# Mutating an antibody Fv against a ChsH2 OB-fold protein

An arginine projecting from a target loop was the most distinctive residue of this site, lying between the heavy and light chains of the starting antibody Fv. The target was a ChsH2 C-terminal OB-fold domain-containing protein from Actinomycetes. All structures and outcomes here were computed, and none was tested experimentally.

Target sequence: MSEQKVSRLGPWVERPFPPLLPEIVPFWEGLRRHEFRLVKCRRCGACYYPYTVCVRHADIPDFDEMEWAPTSGRGTVFAHLTVHKVVDPAFQPDLPYVLALIELDEGPLFATRIVDCDPQDVRIGRRAAVKYHDVPGQDRTLPFFVLQD

Starting Fv: VH: DVQLQESGPSLVKPSQTLSLTCSVTGDSISDGGWSWIRKFPGNRLEYMGYVNYKGFAYYNPSLKSRISITRDTSKNQYYLDLNSVTTEDTATYYCANLALEYWGQGTLVTVSA VL: DIVLTQSPATLSVTPGNSVSLSCRASQSISKKLHWYQQKSHESPRLLIKYASKLVSGIPSRFSGSGSGTDFTLSINSVETEDFGMYFCQQSLISPETFGGGTKLEIK

Co-folded model of the target and the binder:
């Protein structure tokens, strides 16, 4: 059987990380533990990303009513595109790669890369799950997604 | 006002499934989140998990392979199933809303041969 | 998991005196700390939410303070109905966790 060309993470090259905003530190701490955390409403359990008050109960917005919770890390491809060219040399080894919006089972849209697949297999409606990438030599973990069967 | 009442068996044999029902009155369960908590002999409280307004459930990792929380909005009830119980699961079980403001009276479940 | 450590484990008091109960968190939980009372054969009863907000219907002799890792429940002029167990609980990160409790008993 011939090997399929895959969307893969190339050799790790130093690159910018998303900023560590104080409000979302628990999200990043969760990733280091291989846990996909979202904020949830303490009244109804509705989940949000990255950080907001509950829109279902927001007569008066109250961040005290929000709690970080482990979630499934699973969802459905909502939108995607394949990147064939980049300017930043750090991302060149990863080409071609797939950017996607994942509609998480808990509701929020989550922007990420889909890795370890033929880009042609990425279709709207496909199931996907988080793959935690522990950055070599650093105390950071990035949330990529992989297609599920 | 919101009221919660646990029901189910008071005695369960090891290796079986513990099944409990929480009946909710005074509010629709489809508008909120609903929890199960247990209190062991010796007064240790453990949060077991919850079901949210859409019917998705989330579990304490210590229980996740054994626990199921489901609901039936037409009966205004939600349920706990705990599989493969041992004597260490002997506890008083409480249902409560997600924010732990309203609690049922609790039901003692003994796991014994 | 966030560990809550309550002290003392048991507190003996003569009615009419005031007491303070301590809850310490293993990491900062901001003000996301709640206090419960549980008397024998009863369900837990929420007293204080978000460190310092007194719940409607709870006597004003109860008050809470603290932020970050160190929290205190105070009972001014303890009454005989106040004896029982007291638990703290955090809501920063699931799973919610409880302290081990402080038993308030008559001296």
């Amino acid at each position: 059987m011939s090997e399929q060309k895959v969307s893969r993470l190339g050799p790790w090259v130093e690159r910018p990380f998303p900023p560590l905003l104080p409000e979302i530190v628990p999200f990043w701490e969760g990733l280091r533990r291989h846990e996909f955390r979202l904020v949830k409403c303490r009244r109804c359990g509705a989940c949000y990303y990255p950080y907001t008050v509950c829109v279902r109960h927001a007569d008066i917005p109250d961040f005290d009513e929000m709690e970080w919770a482990p979630t499934s890390g699973r969802g459905t491809v909502f939108a995607h595109l394949t990147v064939h060219k980049v300017v930043d040399p750090a991302f060149q080894p990863d080409l071609p790669y797939v950017l996607a919006l994942i509609e998480l089972d808990e509701g929020p849209l989550f922007a990420t890369r889909i890795v370890d697949c033929d880009p042609q297999d990425v279709r709207i409606g496909r199931r996907a799950a988080v793959k935690y990438h522990d950055v070599p030599g650093q105390d950071r973990t990035l949330p990529f997604f992989v297609l599920q069967d | 006002d919101v009221q919660l009442q646990e029901s189910g068996p008071s005695l369960v044999k090891p290796s079986q499934t513990l099944s409990l029902t929480c009946s909710v009155t005074g509010d629709s369960i489809s508008d909120g989140g609903w929890s199960w908590i247990r209190k062991f002999p010796g007064n240790r409280l453990e949060y077991m998990g919850y079901v949210n307004y859409k019917g998705f459930a989330y579990y304490n990792p210590s229980l996740k392979s054994r626990i199921s929380i489901t609901r039936d909005t037409s009966k205004n009830q939600y349920y706990l199933d705990l599989n493969s119980v041992t004597t260490e699961d002997t506890a008083t079980y409480y249902c409560a809303n997600l924010a732990l403001e309203y609690w049922g009276q609790g039901t003692l479940v003994t796991v014994s041969a | 998991d966030i560990v809550l450590t309550q002290s003392p484990a048991t507190l003996s008091v003569t009615p009419g005196n005031s007491v303070s109960l301590s809850c310490r968190a293993s990491q900062s939980i901001s003000k996301k700390l709640h206090w419960y009372q549980q008397k024998s054969h009863e369900s837990p009863r929420l007293l204080i939410k978000y460190a310092s907000k007194l719940v409607s219907g709870i006597p004003s002799r109860f008050s809470g303070s603290g932020s970050g890792t160190d929290f205190t429940l105070s009972i001014n002029s303890v009454e005989t109905e106040d004896f029982g167990m007291y638990f703290c609980q955090q809501s920063l990160i699931s799973p919610e966790t409880f302290g081990g409790g402080t038993k308030l008993e008559i001296k």

Heavy- and light-chain residues carry the prefixes H: and L:, target residues carry none, and numbering is sequential along each chain. The arginine, R42, contacted H:L98, H:A99, L:H34, L:Y50 and L:S91. Each step was compared with the baseline, the best design up to that point.

## Step 1: H:G32T and H:Y58A

H:G32 in CDR-H1 only grazed R43 and C44, while H:Y58 in CDR-H2 packed against T71 and E106. The pair came out ahead in the prediction and became the baseline. The threonine made similarly marginal contact, the alanine held none, and H:F56 now reached E106. Removing the tyrosine may have made room for that neighbour, but neither mutation was tested alone.

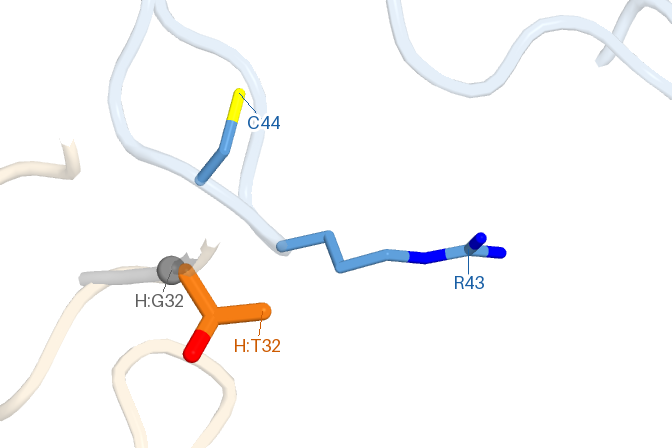
H:G32T beside R43 and C44, with the old side chain in gray, the new in orange and target residues in blue. The close-ups each come from a single predicted structure, whose polar contacts are dashed; the text counts only contacts that most of the models share.

## Step 2: H:Y53S and L:K32N

H:Y53 in CDR-H2 lay against C44, A46 and R56, with a main-chain hydrogen bond to C44. L:K32 in CDR-L1 hydrogen-bonded to the backbone of F63 and M66. Shortening both was expected to reduce affinity greatly. The variant could not be placed reliably, perhaps because both chains lost support at once.

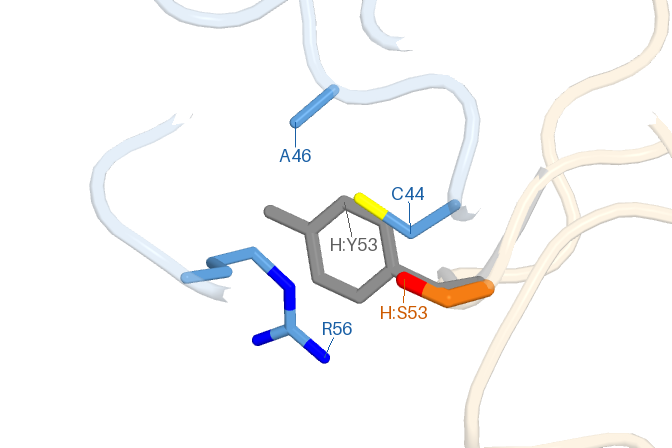
H:Y53S near C44, A46 and R56, with the variant overlaid on the baseline pose.

## Step 3: H:G33I

H:G33 in CDR-H1 formed a main-chain hydrogen bond with R43. Isoleucine came out behind in the prediction. It packed against C44, but the R43 bond disappeared, as did the bonds from H:N52 to G45 and H:Y53 to C44. The branched side chain apparently disturbed this loop contact without offering enough in return.

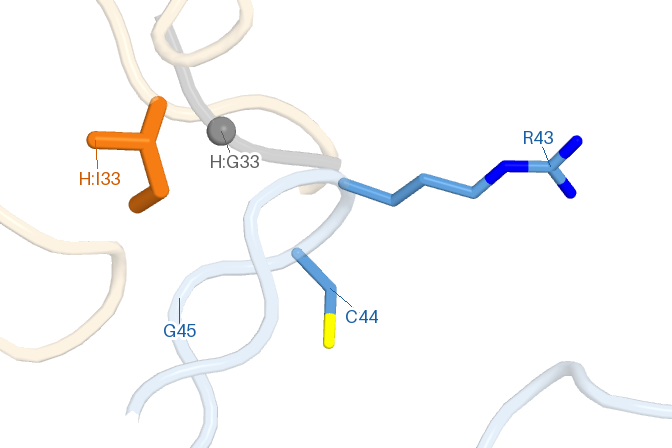
H:G33I with R43, C44 and G45.

## Step 4: H:F56W and L:I93L

H:F56 in CDR-H2 rested on E106, and L:I93 in CDR-L3 on R37. The variant came out about level in the prediction, so the baseline stood. Tryptophan added contact with T71 and leucine with W68, yet these conservative exchanges brought no net benefit.

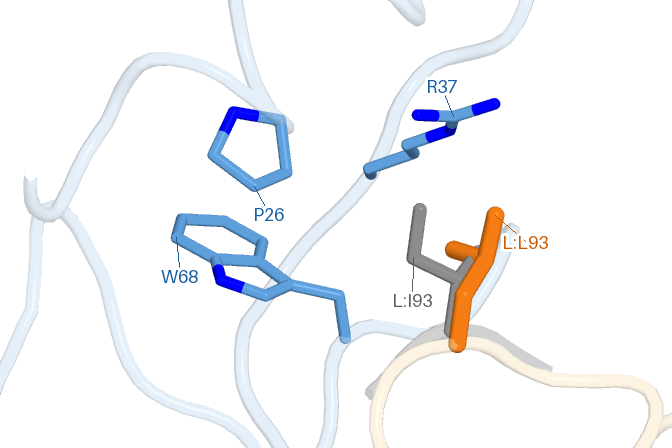
L:I93L with P26, R37 and W68.

## Step 5: H:N52Q and H:A99D

H:N52 in CDR-H2 touched G45 and hydrogen-bonded to its backbone, while H:A99 in CDR-H3 lay against R42 and bound it through main-chain atoms. Together the mutations were expected to reduce affinity. The longer glutamine lost the G45 bond, and aspartate retained alanine's contacts without forming a salt bridge to R42. Either the lost bond or a poorly compensated charge could have been responsible.

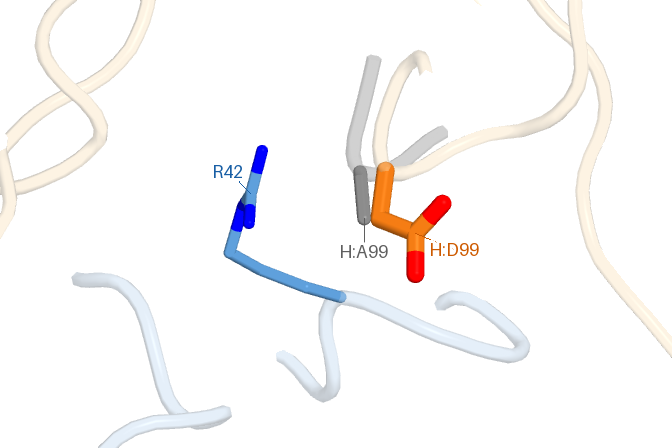
H:A99D beside R42.

## Step 6: L:L92F and L:S94L

In CDR-L3, L:L92 and L:S94 both formed main-chain hydrogen bonds with W68; the serine also bonded to E67 and touched A69. This pair was expected to enhance affinity and was carried forward. The W68 bonds survived, phenylalanine packed against P26 and W68, and leucine covered K40, E67 and A69. Added nonpolar contact along this strand probably outweighed the lost E67 bond, though the individual contributions were not separated.

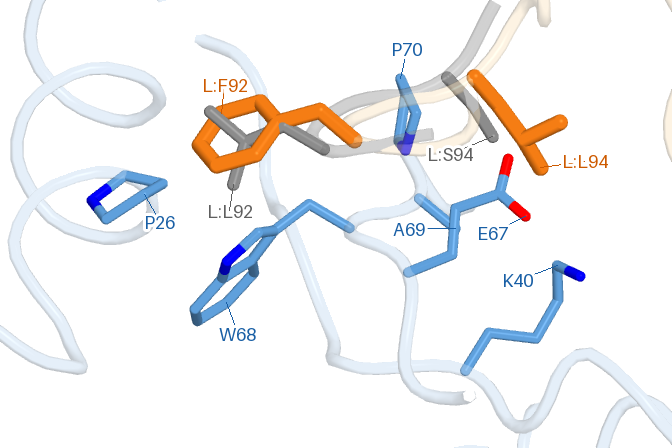
L:L92F and L:S94L with P26, K40, E67, W68, A69 and P70.

## Step 7: H:T32M and H:G33W

H:T32 lightly touched R43 and C44, and H:G33 still held its main-chain bond to R43. Affinity was expected to stay about the same, and the baseline was retained. Methionine packed on C44, while tryptophan spread across K40, G45, C47 and A69 and bonded to the G45 backbone. H:N52 lost its own G45 bond and H:Y50 its packing on K40, so gains and losses may have cancelled.

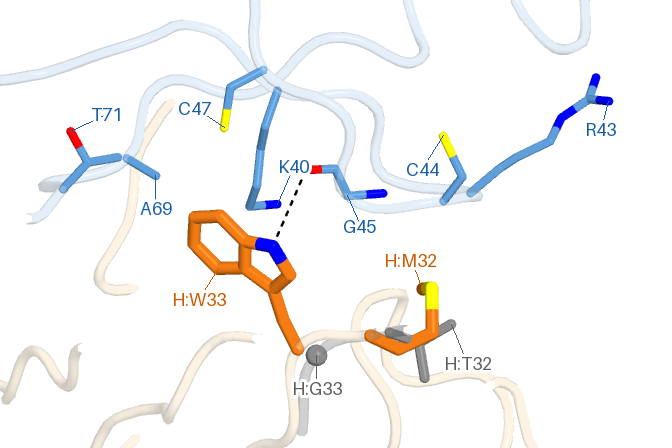
H:T32M and H:G33W with K40, R43, C44, G45, C47, A69 and T71, the old binder overlaid on the new pose.

## Step 8: H:G33W

The glycine bonded to R43 was replaced again, this time with H:T32 retained. The single mutation came out ahead in the prediction and became the baseline. Tryptophan made the same contacts as in step 7, while H:T32 bonded to the C44 backbone, H:Y50 to the P70 backbone and H:N52 to E106. Unlike isoleucine, the broad indole could span this surface and donate a hydrogen bond, which probably repaid the rearrangement. Methionine had apparently offset that gain, perhaps because it lacked threonine's hydroxyl.

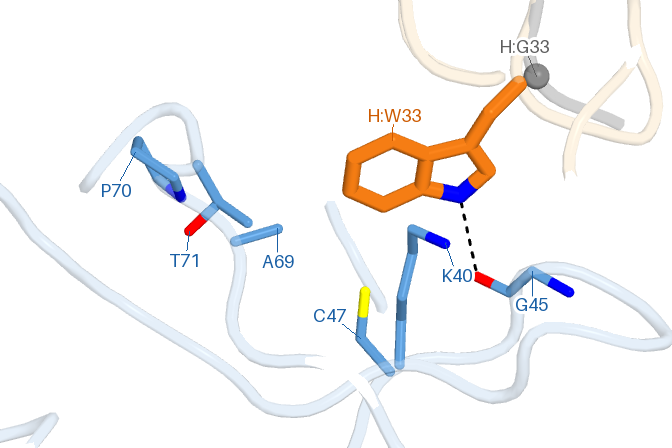
H:G33W with K40, G45, C47, A69, P70 and T71, the old binder overlaid on the new pose.

## Step 9: L:F92M and L:I93W

L:F92 packed against P26 and W68 and bonded to the W68 backbone, while L:I93 touched R37 and W68. The variant fell behind in the prediction. Methionine kept no stable contact, and tryptophan merely brushed E29. Moving the aromatic bulk one position along seemed to loosen CDR-L3 from W68, although either mutation could have caused this.

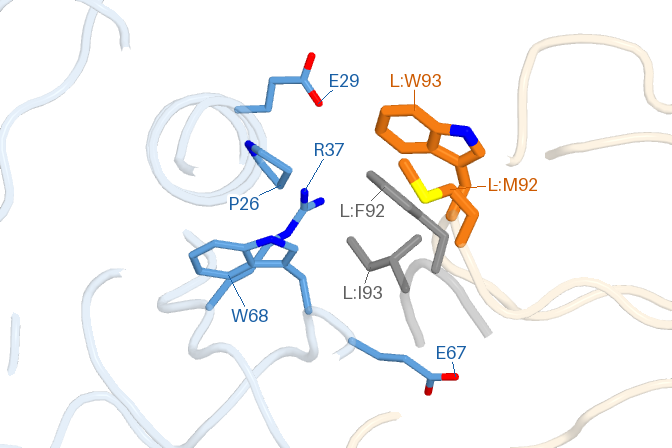
L:F92M and L:I93W with P26, E29, R37, E67 and W68.

## Step 10: H:D31G and L:F92Y

H:D31 in CDR-H1 made only faint contact with C44, whereas L:F92 sat against P26 and W68. A large reduction in affinity was expected for this pair. Glycine remained marginal, and tyrosine kept P26 and the main-chain bond but stopped packing on W68. The H:T32 bond to C44 and the H:N52 bond to E106 also vanished. A more flexible CDR-H1 or a poorly accommodated tyrosine hydroxyl might have been the cause.

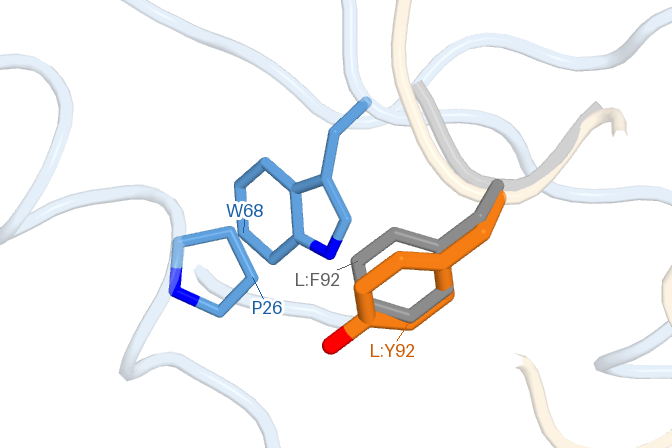
L:F92Y with P26 and W68.

## Step 11: H:N52S

H:N52 hydrogen-bonded to E106 in this baseline. Serine came out far behind in the prediction. It made no lasting contact, and H:Y53 and H:K54 lost their packing on E106 and D105, respectively. Serine was probably too short to reach E106 and steady CDR-H2 against this acidic loop.

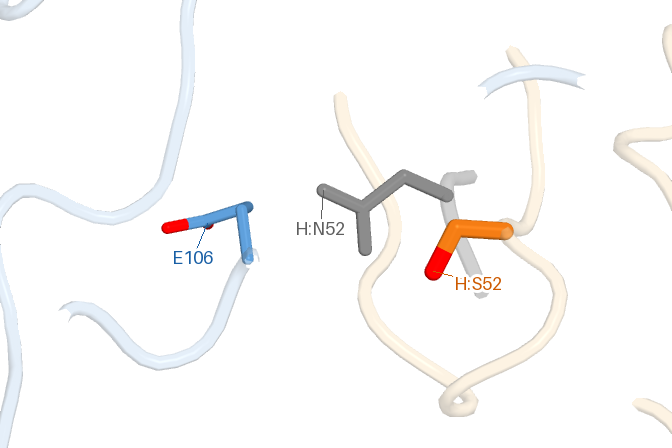
H:N52S beside E106.

## Step 12: H:Y50W

H:Y50 in CDR-H2 bonded to the P70 backbone. Tryptophan was expected to reduce affinity sharply. It held no steady contact, H:W33 left A69, and H:N52 and H:Y53 lost their bonds to E106. The larger ring lacked the hydroxyl and may have crowded H:W33.

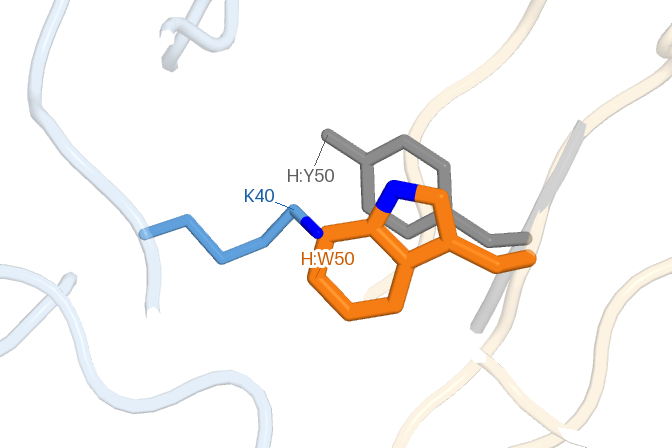
H:Y50W near K40, with the old binder overlaid on the new pose.

## Step 13: H:Y53Q and H:A99D

H:Y53 now packed on E106 and bonded to its backbone, and the H:A99 main chain bonded to R42. The pair came out far behind in the prediction, with no dependable binding pose. H:A99D had left a pose intact in step 5, whereas step 2 also removed H:Y53 and lost the pose. This pointed to the tyrosine, although the baselines and accompanying mutations differed.

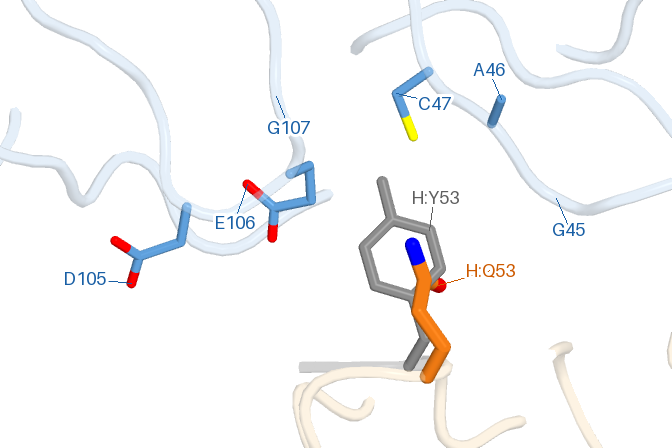
H:Y53Q near G45, A46, C47, D105, E106 and G107, with the variant overlaid on the baseline pose.

## Step 14: H:F56I

H:F56 lay across P70, T71 and S72. With isoleucine, affinity was expected to fall substantially. The new side chain touched D105 instead, and H:T32 and H:W33 lost their bonds to C44 and G45. A flat aromatic ring probably suited this position, consistent with the tolerance of tryptophan in step 4.

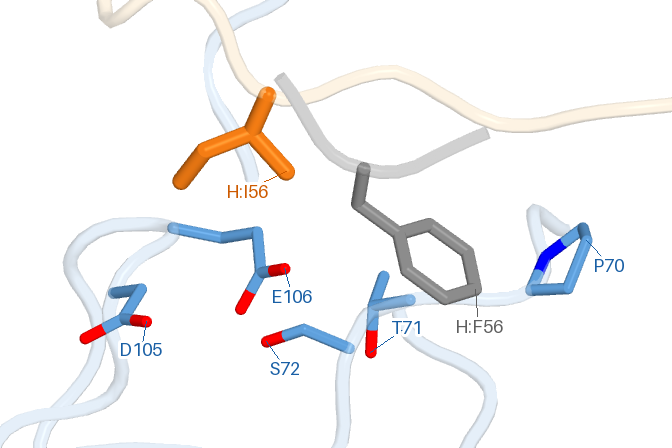
H:F56I with P70, T71, S72, D105 and E106.

## The resulting design

The best design was that of step 8, carrying H:G32T, H:G33W, H:Y58A, L:L92F and L:S94L. It came out far ahead of the start in the prediction, with a confidently modelled interface.

Final Fv: VH: DVQLQESGPSLVKPSQTLSLTCSVTGDSISDTWWSWIRKFPGNRLEYMGYVNYKGFAAYNPSLKSRISITRDTSKNQYYLDLNSVTTEDTATYYCANLALEYWGQGTLVTVSA VL: DIVLTQSPATLSVTPGNSVSLSCRASQSISKKLHWYQQKSHESPRLLIKYASKLVSGIPSRFSGSGSGTDFTLSINSVETEDFGMYFCQQSFILPETFGGGTKLEIK

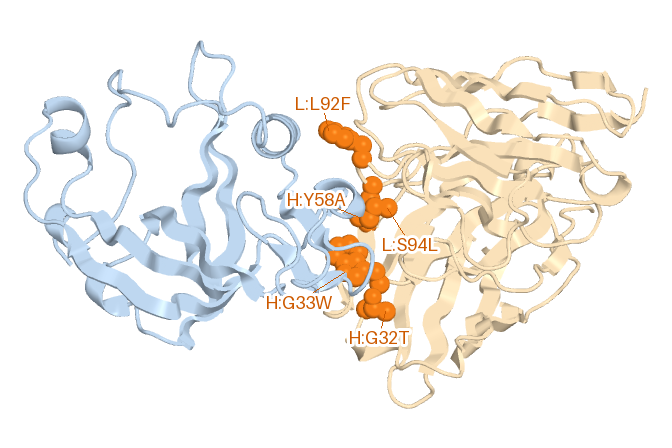
The final complex, with the target in pale blue, the binder in pale orange and mutated side chains as orange spheres.

## What the predictions favored

On the heavy chain, the predictions favored tryptophan at H:33 over K40, G45, C47 and A69, with threonine beside it bonding to C44. They favored hydrogen bonds from H:Y50 to P70 and from H:N52 and H:Y53 to E106, and an aromatic ring at H:56 over P70–S72.

On the light chain, the favored pairing was phenylalanine at L:92 and leucine at L:94, combining nonpolar packing with main-chain bonds to W68. R42 remained enclosed by H:L98, H:A99 and L:S91, with a salt bridge to L:E96, while L:K32 and L:K53 met the acidic D62–D64 stretch.

The predictions argued against isoleucine at H:33 or H:56, serine at H:52 and tryptophan at H:50. With less certainty, since these came in pairs, they also disfavored replacing H:Y53 or L:F92 and placing aspartate at H:99.